Q: A lone phenylalanine stands out among the leucines and alanines of a mostly helical site on the target, a UspA domain-containing protein from Actinoplanes. The binder is a nanobody.

Target sequence: MRTPTIVVGTDGAASGNEAVRWAAREAVRRDLTLQVVHVLDWDGGTSALAEFAGNNFALARELADIVAAAGVATAHDAAPEVEAEPLTLVGRPAARLLAAAERAELLVVGTHRRNRLAGLIFGSVSRRVARHAPCPVRVVEGSPNGDSVVTRRSIRGGT

Starting nanobody: QVQLQESGGGLVQPGGSLRLSCSASGSISSHSVMGWYRQALGKQRELVANIFSSGNTNYIDSVKGRFTISRDNAKNMVYLQMNSLKPEDTAVYFCNAFVYRPNGDPPFRQYWGQGTQVTVSS

Structure prediction before any mutation:
């Protein structure tokens, strides 16, 4: 049984904020609620919050909670009617996003524009999400200058 | 920008008490983490306590039960009540803030005060 919810993942930076804005507008359009998820990758070496906090997990977790809450504020800014809730998870981003989206109507993730050397960061998280998602997935591309650029590929999680 | 200013340091005898204050100027969002750190001579700066926007607190083991952090969000003040002071508490104490920055990378900016000396000596 699906809940009437869209799940969006956010990193708290500009790229994640574009995904949240898109998801908030879509949630209002579909008359769904929005779950704004931040995954703190404490052990994986990819979290700026974990690096910023050093060995202080309590601080890293509180910074992560703030990112999720700020994402809800971003959602309300983009779509004032949206019913949104924050959620902070600890673990590997793709795995935790998939678990959070198990009964969702839609999973939304952002990506970064990358130069050739950096590759596509959404390649690992977005690819794993797209392959294993229990629901359709929308990838939202952020602009380096803050302008929204949407490159859509709706991929139904079919495994 | 945010500026932090500490006060309340000084010289006390072992077993004594001090109350440190930190005033914040500038834009502090309700989404911030405040704290106290200390640096003893010849040592690295270390956490003493955090107070989160939720009101939850976190302390290092060596000060639990003796120190209390609190904040007054209306006045942009953070306090550290230090009781049962020991010579090993001697250090420069720094106020610290992590302030959320929308669209930042990272989405937080860290601010430090200039420090206030606490000396515990007989």

How do the two meet?

A: All structures and outcomes here come from comparing computed models, and none is measured. Numbering is sequential along each chain, and both chains have an F52.

In the binder's CDR3, F108 lies against target L49, F52, L63, I66 and V67, with binder F98 and Y100 covering adjoining surface. CDR1 meets target L59 and I66, while CDR2 reaches target N56, A58, L59 and E62. Each design is a mutation of the template, meaning the best design so far.

Q: Is P107Y likely to make the binder stickier toward the target?

A: No, it is predicted to be far less sticky. In CDR3, P107 rests on target G12 and L49. Tyrosine keeps G12 but trades L49 for A13. Proline's compact, rigid ring may suit this spot by holding the loop in shape.

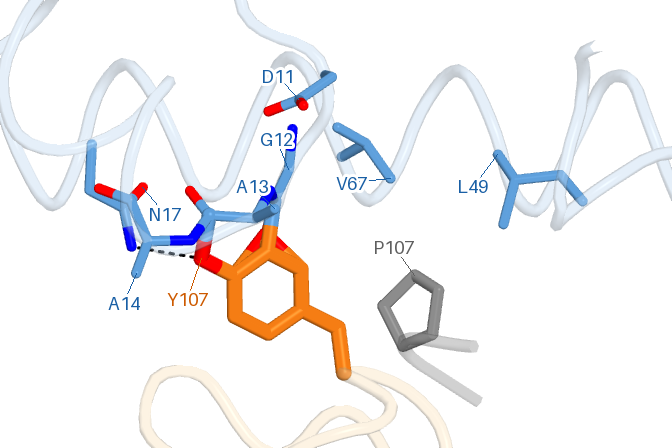
P107Y near target G12, A13 and L49, with the old side chain gray, the new one orange and target residues blue. Only one of the repeated predictions is pictured each time, with dashes for its possible hydrogen bonds; the text goes by what most predictions agree on, which may be fewer bonds.

Q: How does N103L alter the way the binder recognises the target?

A: Predicted recognition worsens sharply. This CDR3 asparagine sits against target A14 and hydrogen-bonds to N17. Leucine's side chain cannot make that bond, which may contribute, but its placement is too uncertain to interpret.

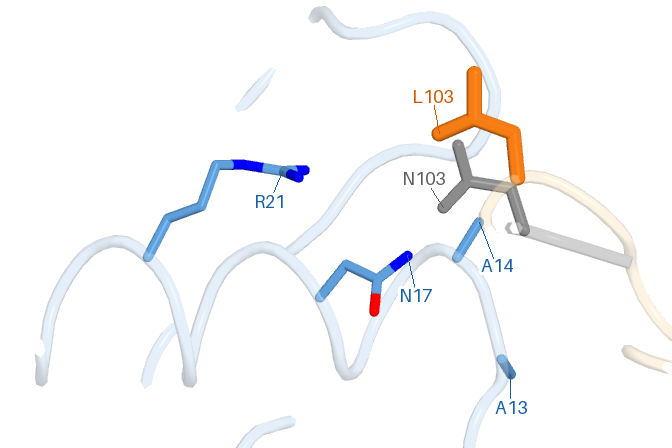
N103L beside target A14 and N17.

Q: True or false: the P102S design would outperform the template.

A: False, the two are predicted to tie. P102 in CDR3 has no consistent partner, and serine only grazes target N17. Elsewhere, binder V33 picks up target L63 and binder F52 leaves target A58. The template keeps its proline.

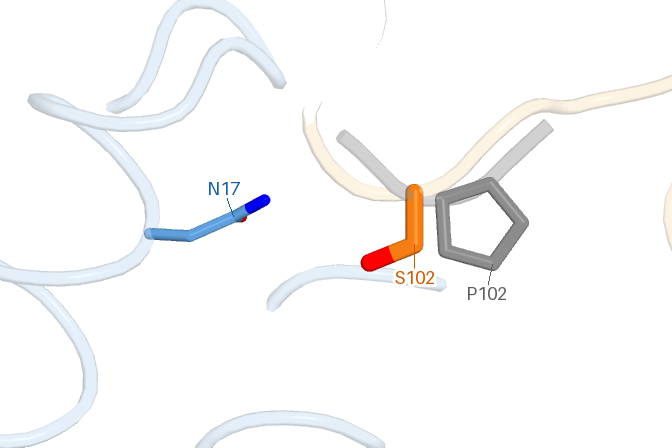
P102S with target N17.

Q: Would you tag the binder's F52N mutation as better, worse or a tie?

A: Worse, by prediction. The CDR2 phenylalanine lies across target A58, L59 and E62, whereas asparagine finds no lasting contact. Binder V33 also loses target L59, and binder N50 its hydrogen bond to target N56. The ring probably supports its neighbours as well as covering nonpolar surface.

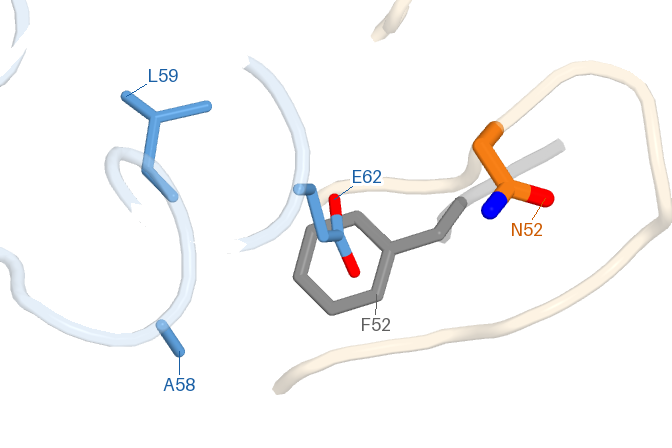
Binder F52N facing target A58, L59 and E62.

Q: Evaluate P106F: better binder, worse binder or equivalent?

A: A better binder in the models, so it becomes the template. P106 in CDR3 only brushes target A48, while phenylalanine settles against A48, L49, F52 and L117.

The binder also shifts. Its Y100 gains a hydrogen bond to the backbone of target G12, and its P107 reaches target V67. Hydrogen bonds from binder N50 to target N56 and binder N103 to target N17 disappear, as does binder F52's contact with target A58. The added hydrophobic burial plausibly outweighs those losses.

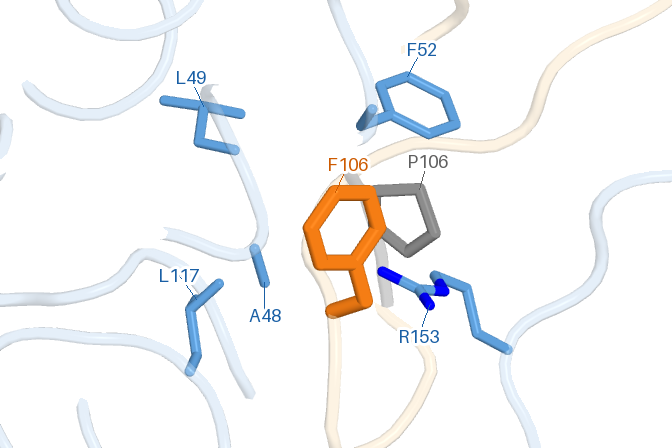
P106F among target A48, L49, F52 and L117.

Q: Is Q110I a good idea or a bad idea for binding?

A: A bad idea, as predicted binding drops steeply. Either side chain at this CDR3 position touches target F52, but with isoleucine the binder repositions. Binder N96 gains target F52 and binder F98 gains target L49, while binder V33 and F98 both lose target L59 and binder F106 loses target A48. The branched side chain may force a less favorable seating.

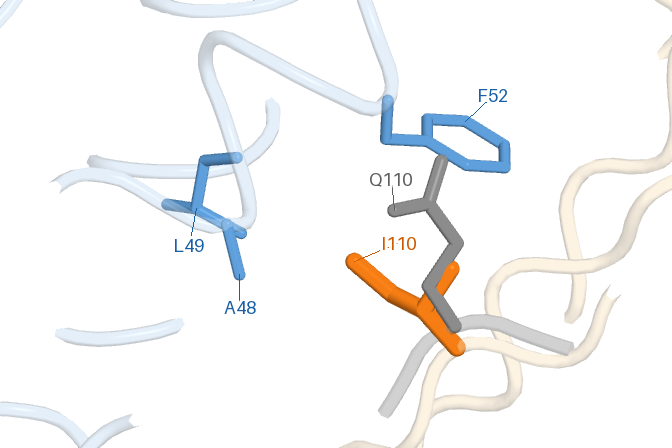
Q110I near target A48, L49 and F52, with the old binder laid onto the new pose.

Q: Is N58M likely to make the binder stickier?

A: No, predicted binding is about the same. N58 in CDR2 skims target N56 and A58, and methionine makes fuller contact with both. Closer contact here brings no evident benefit, and N58 stays.

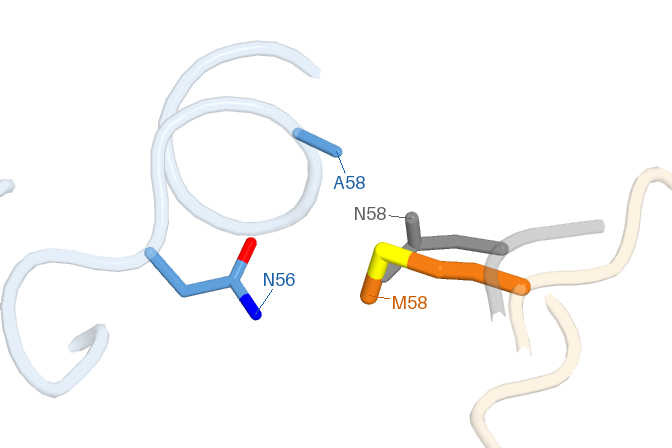
N58M alongside target N56 and A58.

Q: What does V33S do to recognition?

A: Recognition is predicted to worsen. In the template, this CDR1 valine nestles against target L59 and L63. Serine hardly reaches them or I66, and a small polar group is probably a poor partner for leucines. A new backbone hydrogen bond between binder N103 and target A14 does not make up the difference.

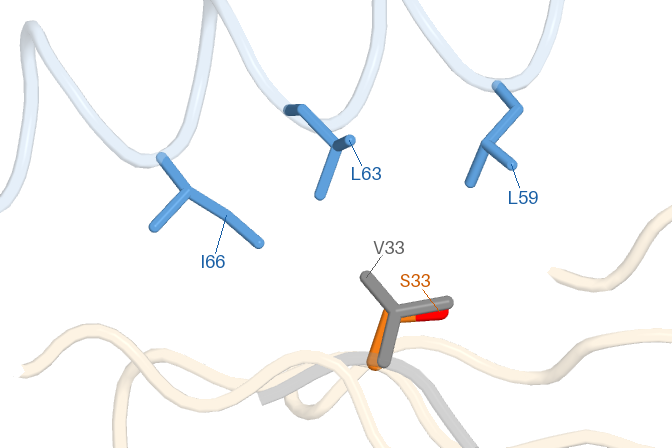
V33S opposite target L59, L63 and I66.

Q: True or false: H31Y would beat the template in binding the target.

A: True, according to the prediction, and it joins P106F in the template. H31 in CDR1 contacts target I66, and tyrosine extends that contact along the helix to A69 and A70. Small alanines leave a shallow surface that a larger ring can plausibly cover. Binder Y100 also gains a hydrogen bond to target N17.

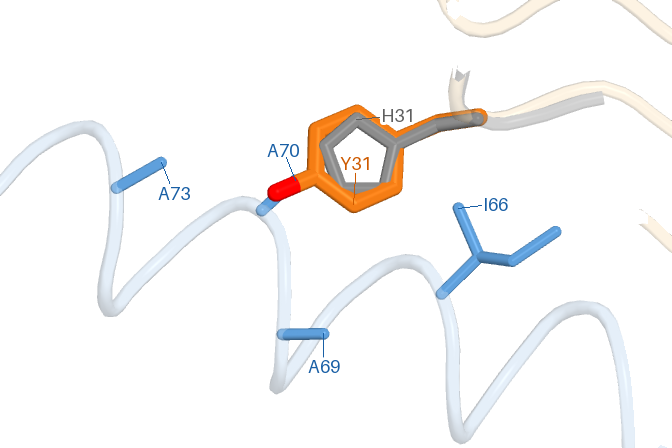
H31Y by target I66, A69 and A70.

Q: Which tag fits binder F52R: better, worse or tie?

A: Worse, by a wide predicted margin. Arginine retains contact with target E62 and forms a salt bridge to it, but gives up the phenylalanine's contact with L59. Binder Y100 loses its hydrogen bond to target N17, and binder P102 its backbone bond to target A14. An exposed charge pair, competing with water, seems a poor exchange for covering leucine.

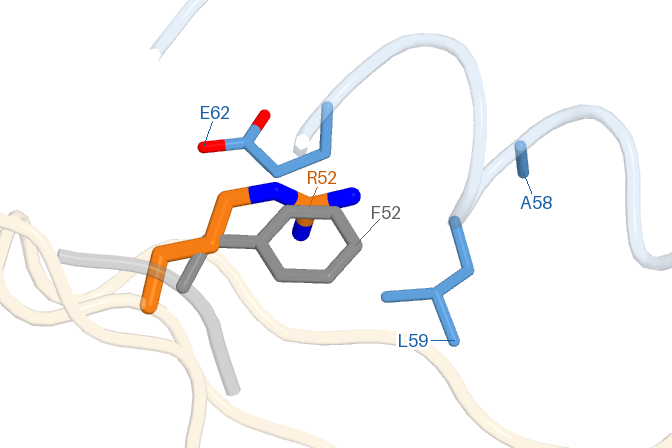
Binder F52R with target A58, L59 and E62.

Q: Does F108V give a better, worse or equivalent binder?

A: A far worse binder is predicted. F108 spans the hydrophobic patch of target L49, F52, L63, I66 and V67. Valine is presumably too short to fill that space, although the model gives it no dependable position.

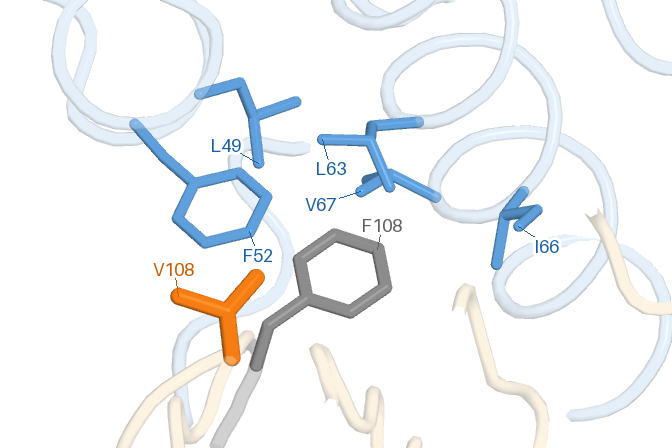
F108V amid target L49, F52, L63, I66 and V67.

Q: And Q110G, good idea or bad?

A: A good idea: predicted affinity rises, and the template takes it on. Glutamine leans on target F52, which glycine scarcely touches. Framework residue L47 of the binder gains contact with target N56, while binder F98 loses target L63. These contacts do not readily explain the gain. Given the isoleucine result, the base of CDR3 may benefit from extra room or flexibility.

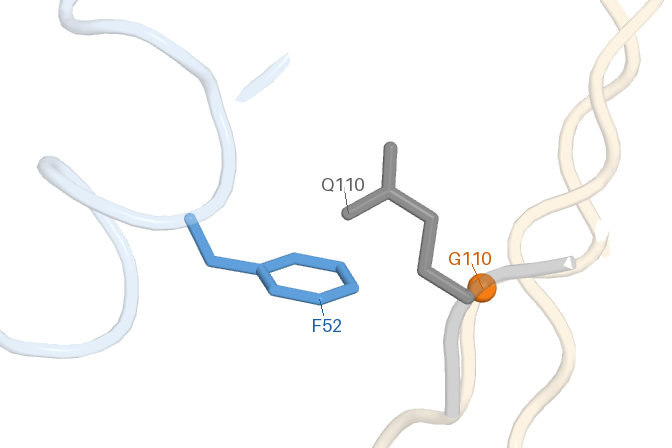
Q110G next to target F52.

Q: Would F108Q make the binder stickier?

A: No, it is expected to be far less sticky. The ring that sits among target L49, F52, L63, I66 and V67 gives way to a polar amide, which is probably costly to bury there. The modelled arrangement is too unsure to assign new contacts.

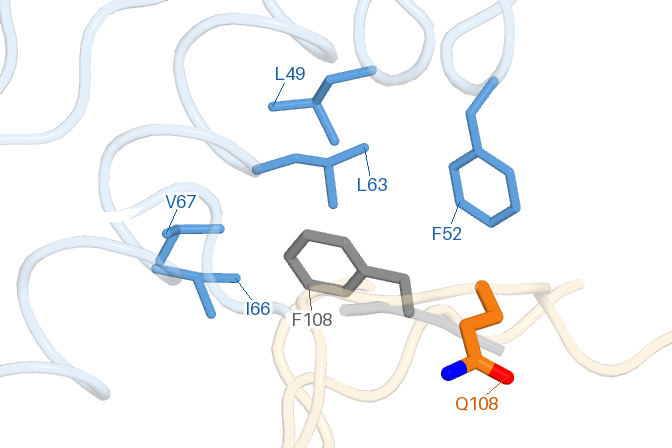
F108Q laid onto the earlier design's pose, with target L49, F52, L63, I66 and V67.

Q: How does F106Y change recognition?

A: Modelled recognition worsens greatly. In this template F106 rests on target A48, L49 and F52, but tyrosine leaves them and merely grazes A13. Binder L47 and N58 lose their packing against target N56 and A58 respectively, though the backbone of binder P102 gains a hydrogen bond to target N17. The only addition is a hydroxyl, which this nonpolar patch apparently cannot accommodate.

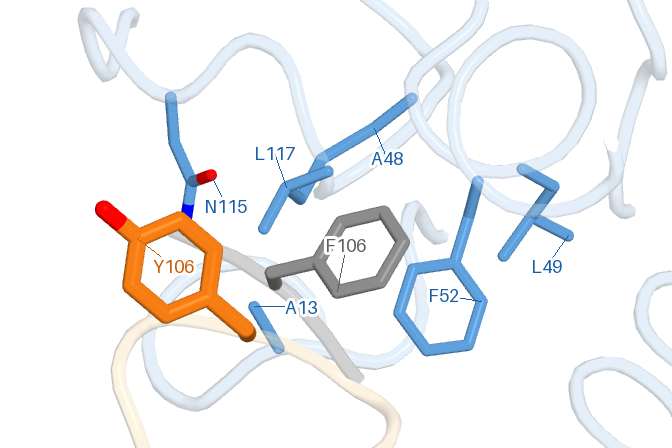
F106Y near target A13, A48, L49 and F52.

Q: True or false: G104E would outperform the template.

A: False, the prediction is a tie, and G104 stays. This CDR3 position hydrogen-bonds to target A14 backbone to backbone with either residue, which may explain the tolerance. Binder P102 gains a backbone hydrogen bond to target N17, while binder V33 loses target L59.

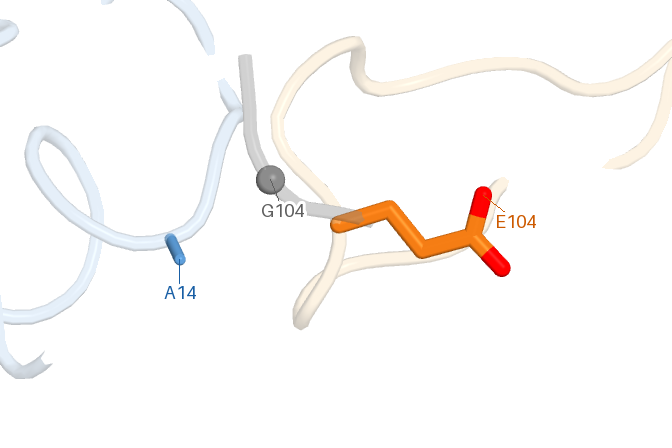
G104E beside target A14.

Q: Better, worse or tie for F108L?

A: Much worse, as modelled. No reliable placement emerges to compare with phenylalanine's reach from target L49 and F52 across to L63, I66 and V67. Taken with valine and glutamine, leucine suggests that being hydrophobic is not enough, and that the broad, flat ring matters.

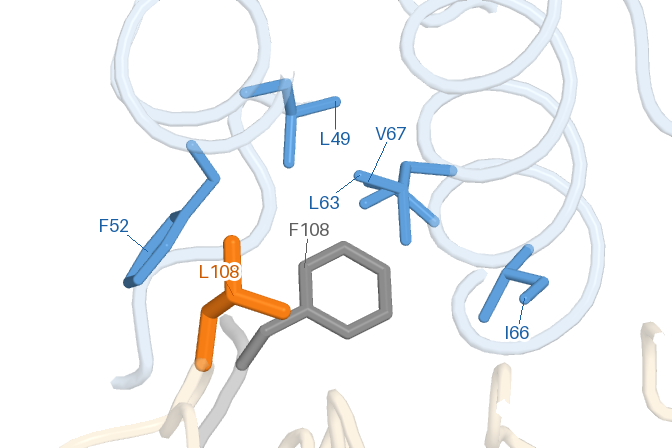
F108L with target L49, F52, L63, I66 and V67.

Q: Evaluate binder F52R on the template that now carries Q110G: better, worse or equivalent?

A: Again a far worse predicted binder. Phenylalanine lies on target L59 and E62, while arginine only skims E62, D65 and I66, this time without a salt bridge. Binder L47 comes away from target N56, and binder N58 loses both its hydrogen bond to target N56 and its contact with A58. As with asparagine, removing the ring seems to loosen this whole flank.

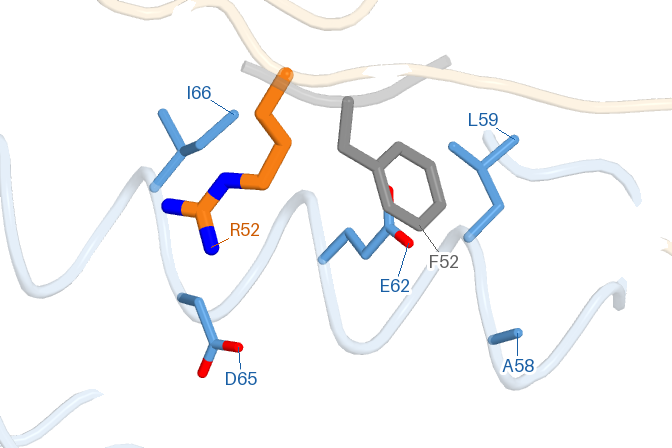
Binder F52R near target L59, E62, D65 and I66.

Q: Is N50S a good or a bad idea for binding?

A: A bad idea, since predicted binding drops. Both residues at this CDR2 position make only glancing contact with target L59. Binder V33 gains target L63, but binder N58 loses its hydrogen bond to target N56. N50 may therefore act indirectly, by positioning its neighbours.

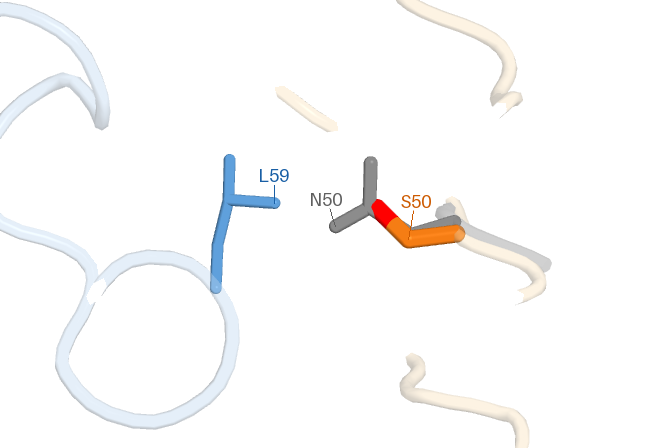
N50S by target L59.

Q: Which design comes out best overall?

A: The one carrying H31Y, P106F and Q110G. It is predicted to bind far better than the starting nanobody, and its interface is modelled with confidence.

Final sequence: QVQLQESGGGLVQPGGSLRLSCSASGSISSYSVMGWYRQALGKQRELVANIFSSGNTNYIDSVKGRFTISRDNAKNMVYLQMNSLKPEDTAVYFCNAFVYRPNGDFPFRGYWGQGTQVTVSS

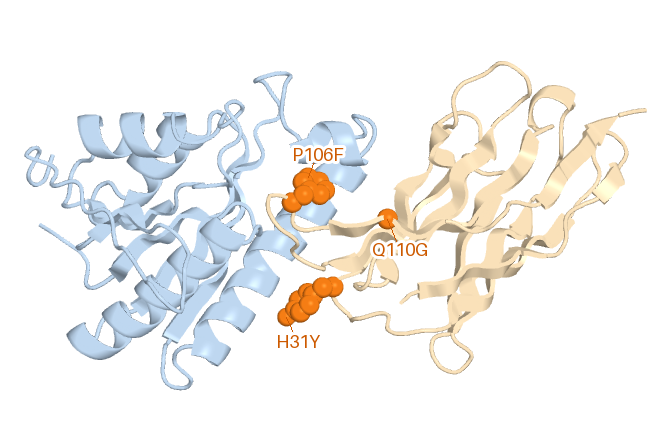
The whole final complex, with the target pale blue, the binder pale orange and the H31Y, P106F and Q110G positions as orange spheres.

Q: What does this target want from a binder?

A: The predictions favor aromatic rings over its hydrophobic helical surface. Binder F108 takes the central patch of target L49, F52, L63, I66 and V67, and binder F106 covers target A48, L49 and F52. Binder F52 lies over target L59 and E62, and binder Y31 over target I66, A69 and A70. Binder F98 and Y100 add further contact, though no mutation tests them.

Around those rings, the models favor a binder with nonpolar V33, compact P107, asparagines at 50 and 103, and glycine at 110. Positions 58, 102 and 104 each tolerate the one substitution tried.

They disfavor smaller or polar residues at 108, a hydroxyl on the ring at 106, tyrosine at 107 and isoleucine at 110. They also weigh against giving up the binder's ring at 52 for a polar or charged side chain, even one able to pair with target E62.